User: What is the target, and where does the antibody meet it?

Expert: It is an AraC/XylS-type helix-turn-helix domain-containing protein from Thalassolituus oleivorans. The site combines an N-terminal helical surface with a later stretch of helix and loop.

User: The target sequence is: MKFKQEEHSLQLALRLLQQGDLTVNDIAMRCGYQDIASFRAAFKRWTGMLPTQHRASYLSISADQM

The starting antibody Fv is: VH: QVQLVQSGAEVKKPGSSVKVSCKASGGSFRLYASSWVRQAPGQGLEWMGGILPIVDEANYAQKFQGRVTITADESTSTAYMELSSLRSEDTAVYYCARNGSGPPSSGGSGDENTIIWGQGTTVTVSS VL: QSALTQPASVSASPGQSITISCTGTSSDVGILDQISWYQQHPGKAPKLLIFDVSKRPSGVSHRFSGSKSGNTASLTISGLQAEDEADYYCSSGPILKGSVFGTGTKVTVL

Folding the sequences together gives this model.
Amino acid sequence: MKFKQEEHSLQLALRLLQQGDLTVNDIAMRCGYQDIASFRAAFKRWTGMLPTQHRASYLSISADQM
Amino acid sequence: QVQLVQSGAEVKKPGSSVKVSCKASGGSFRLYASSWVRQAPGQGLEWMGGILPIVDEANYAQKFQGRVTITADESTSTAYMELSSLRSEDTAVYYCARNGSGPPSSGGSGDENTIIWGQGTTVTVSS
Amino acid sequence: QSALTQPASVSASPGQSITISCTGTSSDVGILDQISWYQQHPGKAPKLLIFDVSKRPSGVSHRFSGSKSGNTASLTISGLQAEDEADYYCSSGPILKGSVFGTGTKVTVL
Repeated sequence: MKFKQEEHSLQLALRLLQQGDLTVNDIAMRCGYQDIASFRAAFKRWTGMLPTQHRASYLSISADQM
Repeated sequence: QVQLVQSGAEVKKPGSSVKVSCKASGGSFRLYASSWVRQAPGQGLEWMGGILPIVDEANYAQKFQGRVTITADESTSTAYMELSSLRSEDTAVYYCARNGSGPPSSGGSGDENTIIWGQGTTVTVSS
Repeated sequence: QSALTQPASVSASPGQSITISCTGTSSDVGILDQISWYQQHPGKAPKLLIFDVSKRPSGVSHRFSGSKSGNTASLTISGLQAEDEADYYCSSGPILKGSVFGTGTKVTVL
């Protein structure tokens, strides 16, 4: 129940961060957060990283594989 | 709170493999990143790799790339670390660690980004 | 292979304060904004004392405080007690993508 909602939000956030098309604020809103600070706190609690830090790791990896 | 319980001590021969388990109790297993850290006798802490189970994302320290595999079994809430081609230098205590999940609380700096550690698993590699 | 440099040992008498430094090799990386500090007694797993430079988890004594200045993070233990005799490690970076640990500091209570 509570965990399933959080799991859905994390999965959606990770997918949208990997696509790279949206700002972190837009991703937060799509995940149902009222503000970016709440989303950043939750994301960091789960992954240990800020959303921007996690996105940068994808972009770095993708560039290296080109 | 969440506890991490690791499998027991192992004695291994050089060239073999070891697989250490880390069972999480309480909270969502899929939601939180975890990692493996080792400590050779009298030495410091050394990060080996991490995993985020919900997307099956595993990352490895370059030193261990090709020898270490980290996996997660969501049905048993258990993470695994397997280290192959063992050498005497791999003799160490192996810890799992996880991003903490303190109770949801308005109170404090203490609830965010906590890290919870397993008790450690001693692996001895001897000829 | 980044490393965080700590003094090998620090000692003081009960009731005194000590400070353990943790210095990064790359001052322009945000490595110090995510500094954690761990206490490790012999034969035990590390215990988190400080995260995000200065935040204490619930249940950690207010005698432990963290700060940073420039390329150096610091752990201060005030009112030193016998049970504070342990090894201390700083750490930076997320456990998912790569943590870097400091070289470790042995604290001796005289």

How should I read the results?

Expert: All structures and binding effects here are computed, not measured. Residues are numbered sequentially along each chain, and each trial modifies the current lead, initially the starting design.

User: What happens to binding with heavy asparagine 99 to lysine and heavy asparagine 113 to aspartate?

Expert: Predicted binding improves, making this the current lead. In CDR-H3, Asp113 turns simple contact with target Lys44 into a salt bridge and also touches target Arg45. Lys99 trades hydrogen bonds to the backbone of target Trp46 and Thr47 for packing against Arg45, Trp46 and Gly48. Light Leu96 also reaches target Met49. An acid plausibly suits this basic patch, but neither mutation can be credited alone.

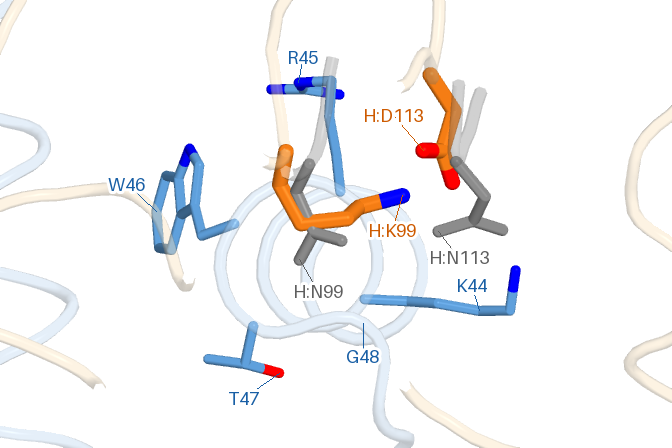
Heavy Asn99 to lysine and Asn113 to aspartate beside target Lys44 through Gly48, with old side chains gray, new ones orange and target residues blue. Here and below, any dashes link polar atoms that lie close in one sampled model; some don't hold up in repeat predictions, and the text doesn't count them.

User: If we change heavy leucine 31 to proline, do we lose affinity?

Expert: Yes, predicted affinity falls sharply, so leucine stays. This CDR-H1 residue nestles among target Glu6, Glu7, Leu10 and Trp46, whereas proline reaches only Trp46. Heavy Ser28 also loses target Phe3 and Glu7, suggesting that proline disturbs the loop.

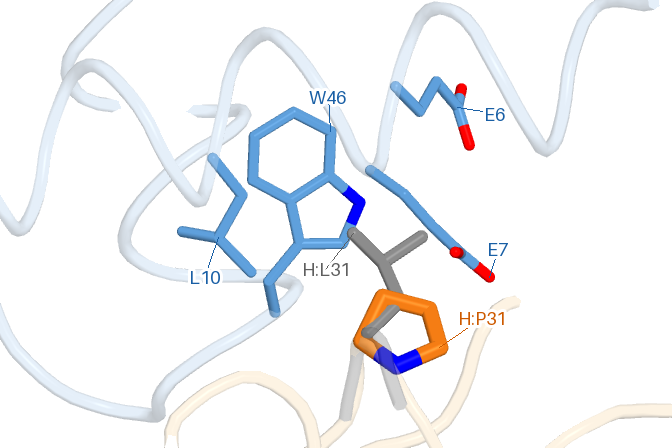
Heavy Leu31 to proline, with target Glu6, Glu7, Leu10 and Trp46.

User: Is heavy aspartate 113 to tyrosine expected to keep, gain or lose binding?

Expert: It is likely to lose a great deal and is dropped. The complex cannot be modelled reliably, so tyrosine's contacts are unknown. It cannot form aspartate's salt bridge to target Lys44, and its bulk may be hard to accommodate.

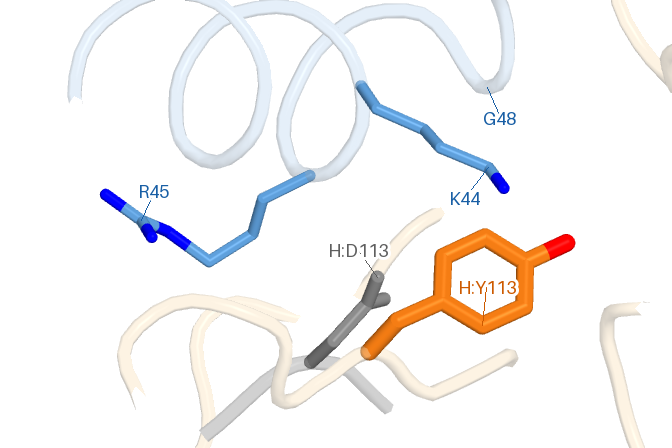
Heavy Asp113 to tyrosine, with target Lys44, Arg45 and Gly48.

User: Characterise the effect of heavy leucine 31 to tyrosine.

Expert: Very unfavourable: predicted binding suffers badly, and the lead stands. No dependable bound arrangement emerges. The space leucine fills by target Leu10 and Trp46 may be too tight for an aromatic ring.

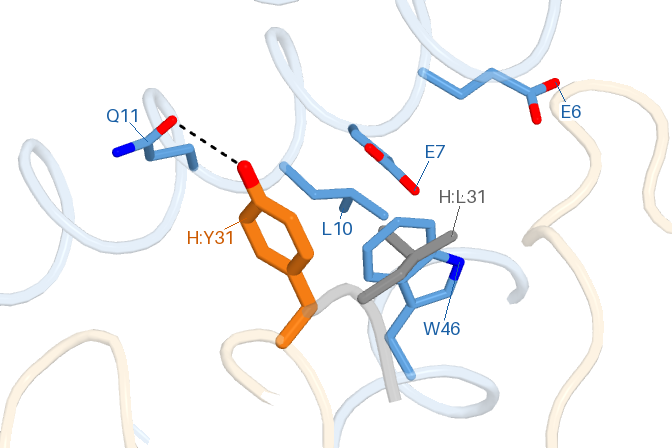
Heavy Leu31 to tyrosine, with target Glu6, Glu7, Leu10, Gln11 and Trp46.

User: What happens with light proline 94 to tyrosine?

Expert: Binding probably improves in the model, and this becomes the current lead. Proline in CDR-L3 touches target Met49, while tyrosine lies against both Met49 and Gln53. Its broad ring may cover this surface more fully.

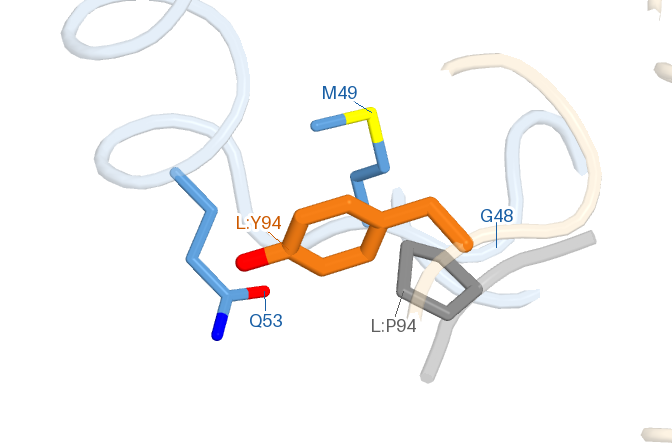
Light Pro94 to tyrosine, with target Gly48, Met49 and Gln53.

User: Does light glutamine 34 to asparagine cost affinity?

Expert: No, predicted affinity is kept, though without a gain glutamine stays. The shorter CDR-L1 amide loses touch with target Lys44 but still hydrogen bonds to target Gln53 and the Gly48 backbone, so the Lys44 contact seems dispensable.

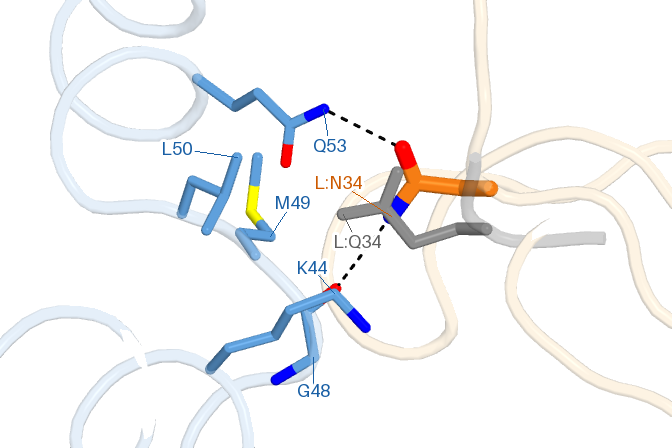
Light Gln34 to asparagine, with target Lys44, Gly48, Met49, Leu50 and Gln53.

User: Should heavy lysine 99 to proline, with heavy aspartate 113 to asparagine, keep, gain or lose binding?

Expert: A large loss is predicted, so neither is kept. Pro99 only grazes target Arg45, Trp46 and Gly48, and Asn113 gives up the Lys44 salt bridge, scarcely meeting Lys44 or Arg45. Heavy Asp111 loses a salt bridge to target Lys2, and light Gln34 its bond to Gly48. CDR-H3 appears to loosen, but this trial cannot apportion the blame.

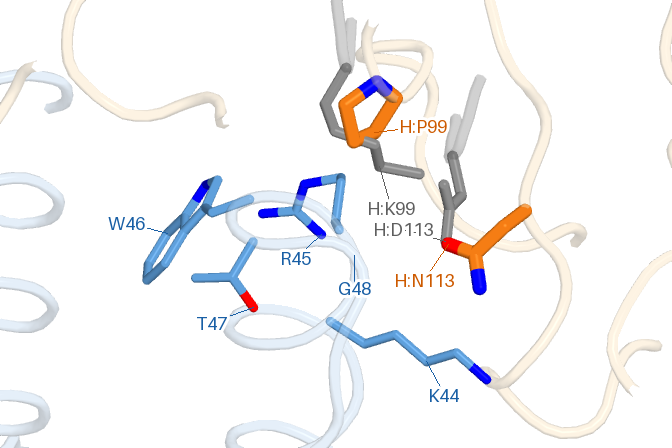
Heavy Lys99 to proline and Asp113 to asparagine, with target Lys44 through Gly48.

User: Characterise heavy tyrosine 32 to alanine.

Expert: Unfavourable: predicted binding suffers, and tyrosine remains. Its CDR-H1 ring rests against target Arg45 and Trp46, while alanine only brushes Trp46, probably leaving a gap. The salt bridge from heavy Asp111 to target Lys2 also disappears.

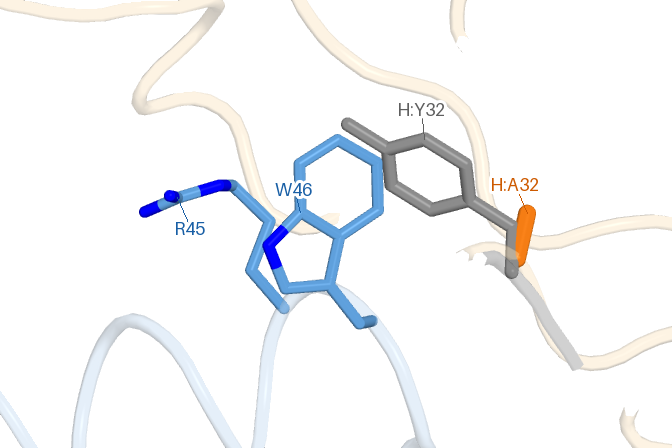
Heavy Tyr32 to alanine, with target Arg45 and Trp46.

User: What happens with heavy lysine 99 to glycine plus light aspartate 52 to asparagine?

Expert: Predicted binding deteriorates, and the pair is dropped. Gly99 retains only faint contact with target Arg45. In CDR-L2, Asn52 replaces a salt bridge to target Lys44 with a hydrogen bond, and heavy Asp111 again loses target Lys2. New hydrogen bonds, from the heavy Gly100 backbone to Arg45 and light Gln34 to Lys44, apparently fail to compensate. Either mutation could be responsible.

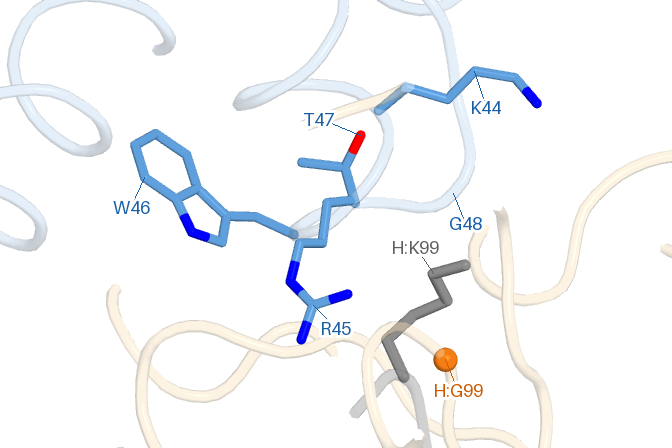
Heavy Lys99 to glycine, with target Lys44 through Gly48.

User: If we make heavy lysine 99 to proline alone, do we lose affinity?

Expert: Yes, predicted affinity plunges, so lysine stays. Packing against target Arg45, Trp46 and Gly48 nearly vanishes, and the links from heavy Asp111 to target Lys2 and light Gln34 to Gly48 break. Proline thus suffices for a large loss even with heavy Asp113 present, perhaps by reshaping CDR-H3.

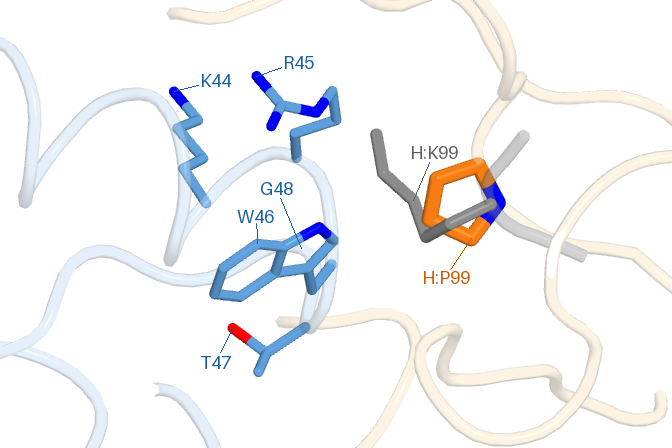
Heavy Lys99 to proline, with target Lys44 through Gly48.

User: Would heavy serine 28 to glutamate, with heavy leucine 31 to isoleucine, keep, gain or lose binding?

Expert: It is predicted to keep it, leaving the lead unchanged. Ile31 meets the same target residues as leucine, consistent with their similar size and hydrophobicity. Glu28 still touches target Phe3, but loses serine's hydrogen bond to Glu7 and sits near the like-charged Glu6. Heavy Arg30 also stops packing against Glu7. Opposing effects could be hidden within the pair.

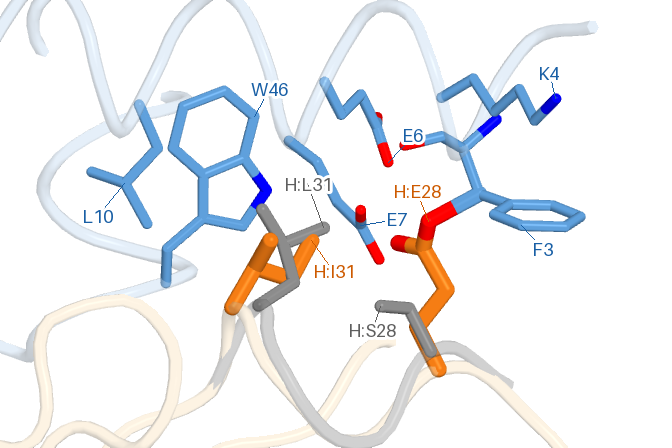
Heavy Ser28 to glutamate and Leu31 to isoleucine, with target Phe3, Glu6, Glu7, Leu10 and Trp46.

User: Characterise heavy valine 55 to asparagine.

Expert: Favourable: predicted binding improves, and this becomes the current lead. Both side chains lie against target Leu14 from CDR-H2, so the contacts do not explain the gain.

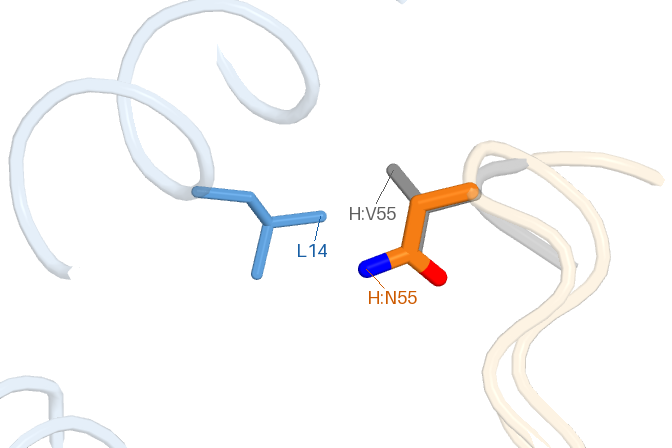
Heavy Val55 to asparagine, with target Leu14.

User: What happens with light isoleucine 31 to leucine?

Expert: Predicted binding stays level, and isoleucine is retained. Neither side chain at this CDR-L1 position engages the target consistently. Light Gln34 loses its hydrogen bond to the target Gly48 backbone, at no evident cost.

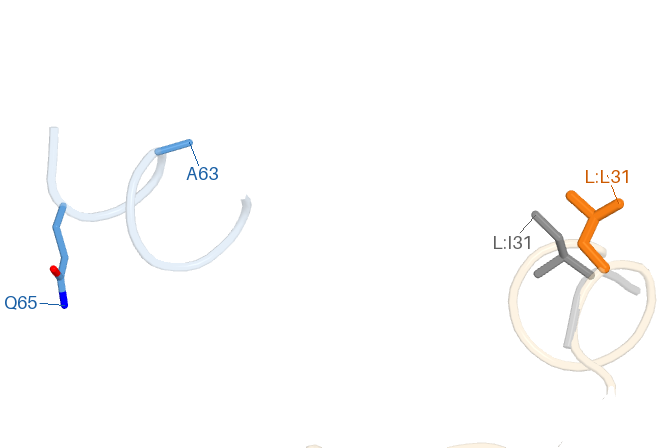
Light Ile31 to leucine, with target Ala63 and Gln65.

User: Do we lose affinity with heavy leucine 52 to serine?

Expert: Yes, predicted affinity drops steeply, so leucine stays. It provides hydrophobic contact from CDR-H2 to target Leu14, which small, polar serine probably cannot replace. That remains an inference, since the variant's placement on the target is uncertain.

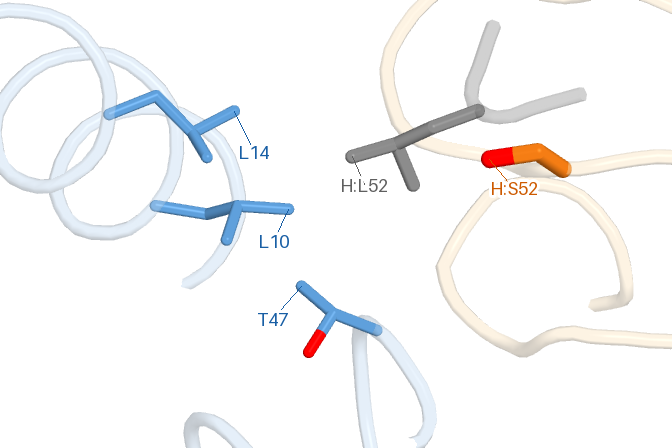
Heavy Leu52 to serine, with target Leu10, Leu14 and Thr47.

User: Is light tyrosine 94 to proline, with light lysine 97 to proline, expected to keep, gain or lose binding?

Expert: It is likely to lose heavily and is set aside. Pro94 still touches target Met49 and Gln53, but Pro97 abandons lysine's contact with Met49 and hydrogen bond to target Ser57. Heavy Asn55 and Asp111 lose packing against target Leu14 and Arg45, respectively, while heavy Glu57 meets target His54. The antibody may shift, and since the pair also undoes an earlier gain, Pro97 cannot take all the blame.

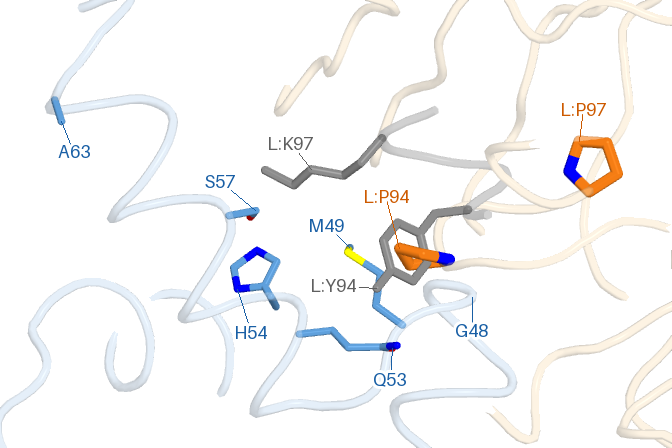
Light Tyr94 and Lys97 to proline, with target Gly48, Met49, Gln53, His54 and Ser57.

User: Characterise heavy serine 28 to lysine.

Expert: Neutral: predicted binding is essentially unaltered, and serine stays. Lysine exchanges contact with target Phe3 and the hydrogen bond to Glu7 for a salt bridge to target Glu6, seemingly an even trade.

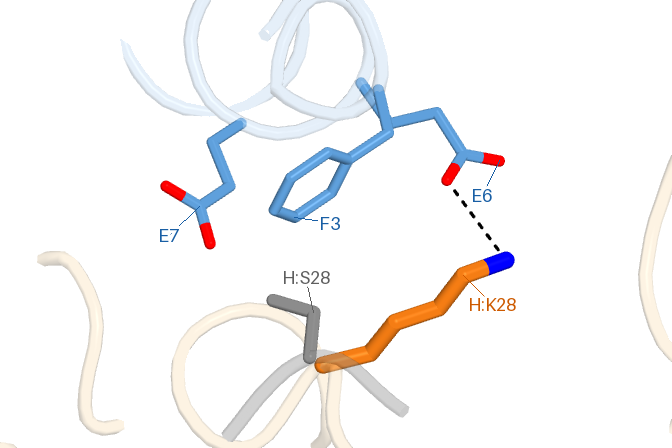
Heavy Ser28 to lysine, with target Phe3, Glu6 and Glu7.

User: What happens with light glutamine 34 to asparagine, now that the lead carries heavy Asn55?

Expert: Predicted binding again stays level, so glutamine remains. Asparagine keeps the hydrogen bond to the target Gly48 backbone but here loses the one to Gln53, which therefore seems inessential.

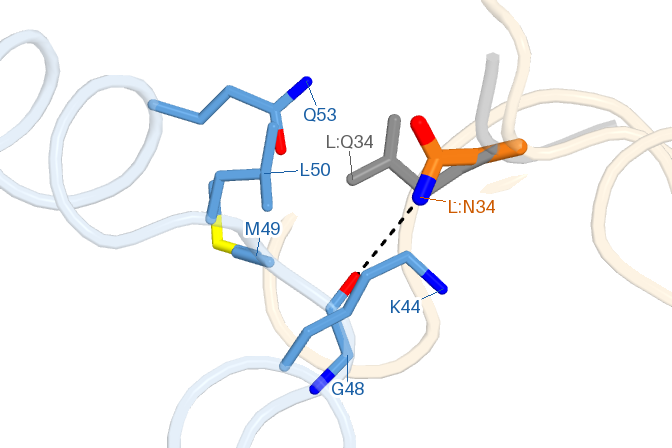
Light Gln34 to asparagine, with target Lys44, Gly48, Met49, Leu50 and Gln53.

User: If we change heavy tyrosine 32 to histidine, do we lose affinity?

Expert: No, predicted affinity holds, and the lead is unchanged. Histidine lets go of target Arg45 but stays against Trp46. Given the loss with alanine, a ring beside Trp46 is probably what matters.

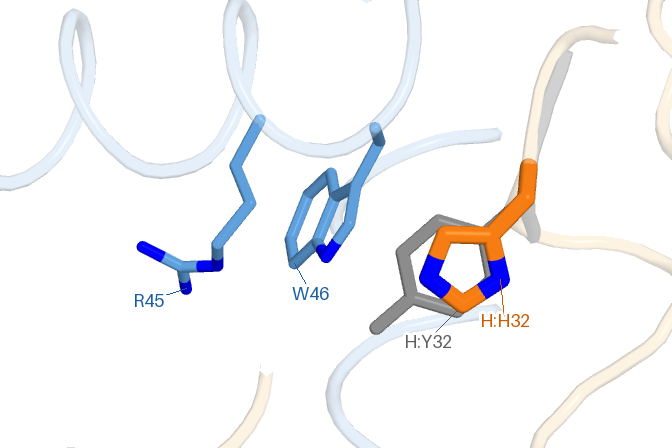
Heavy Tyr32 to histidine, with target Arg45 and Trp46.

User: Which design is best overall?

Expert: The current lead, which carries heavy Asn55, Lys99 and Asp113 and light Tyr94. It is predicted to bind far better than the start, with a confidently modelled interface.

Its sequence is: VH: QVQLVQSGAEVKKPGSSVKVSCKASGGSFRLYASSWVRQAPGQGLEWMGGILPINDEANYAQKFQGRVTITADESTSTAYMELSSLRSEDTAVYYCARKGSGPPSSGGSGDEDTIIWGQGTTVTVSS VL: QSALTQPASVSASPGQSITISCTGTSSDVGILDQISWYQQHPGKAPKLLIFDVSKRPSGVSHRFSGSKSGNTASLTISGLQAEDEADYYCSSGYILKGSVFGTGTKVTVL

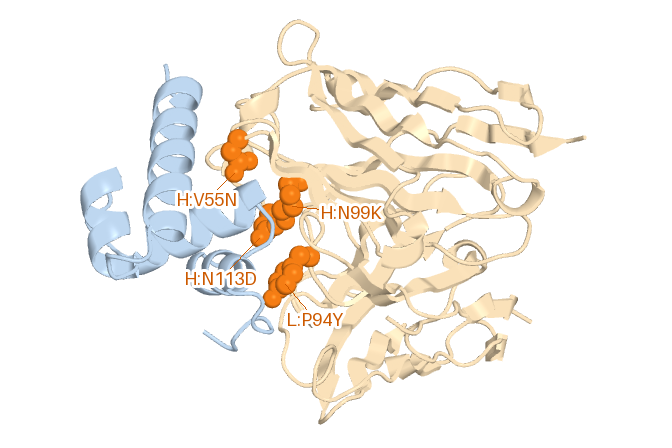
The final complex, with the target pale blue, the antibody pale orange and side chains that differ from the start as orange spheres.

User: What does this target want from a binder?

Expert: Around target Leu10, Leu14 and Trp46, the predictions favour close packing: a branched aliphatic residue at heavy 31, a ring at heavy 32 and leucine at heavy 52. Asparagine is preferred to valine at heavy 55, for unclear reasons.

Near target Lys44 and Arg45, they favour aspartate at heavy 113 with lysine at heavy 99, supported only as a pair, and the best design keeps salt bridges from heavy Asp111 and light Asp52. At target Met49, they favour tyrosine at light 94, alongside light Lys97 reaching Ser57. Heavy 28 and light 31 and 34 tolerate the changes tried.

They argue against proline at heavy 31 or 99, paired prolines at light 94 and 97, tyrosine at heavy 31 or 113, and shrinking heavy 32 to alanine or heavy 52 to serine.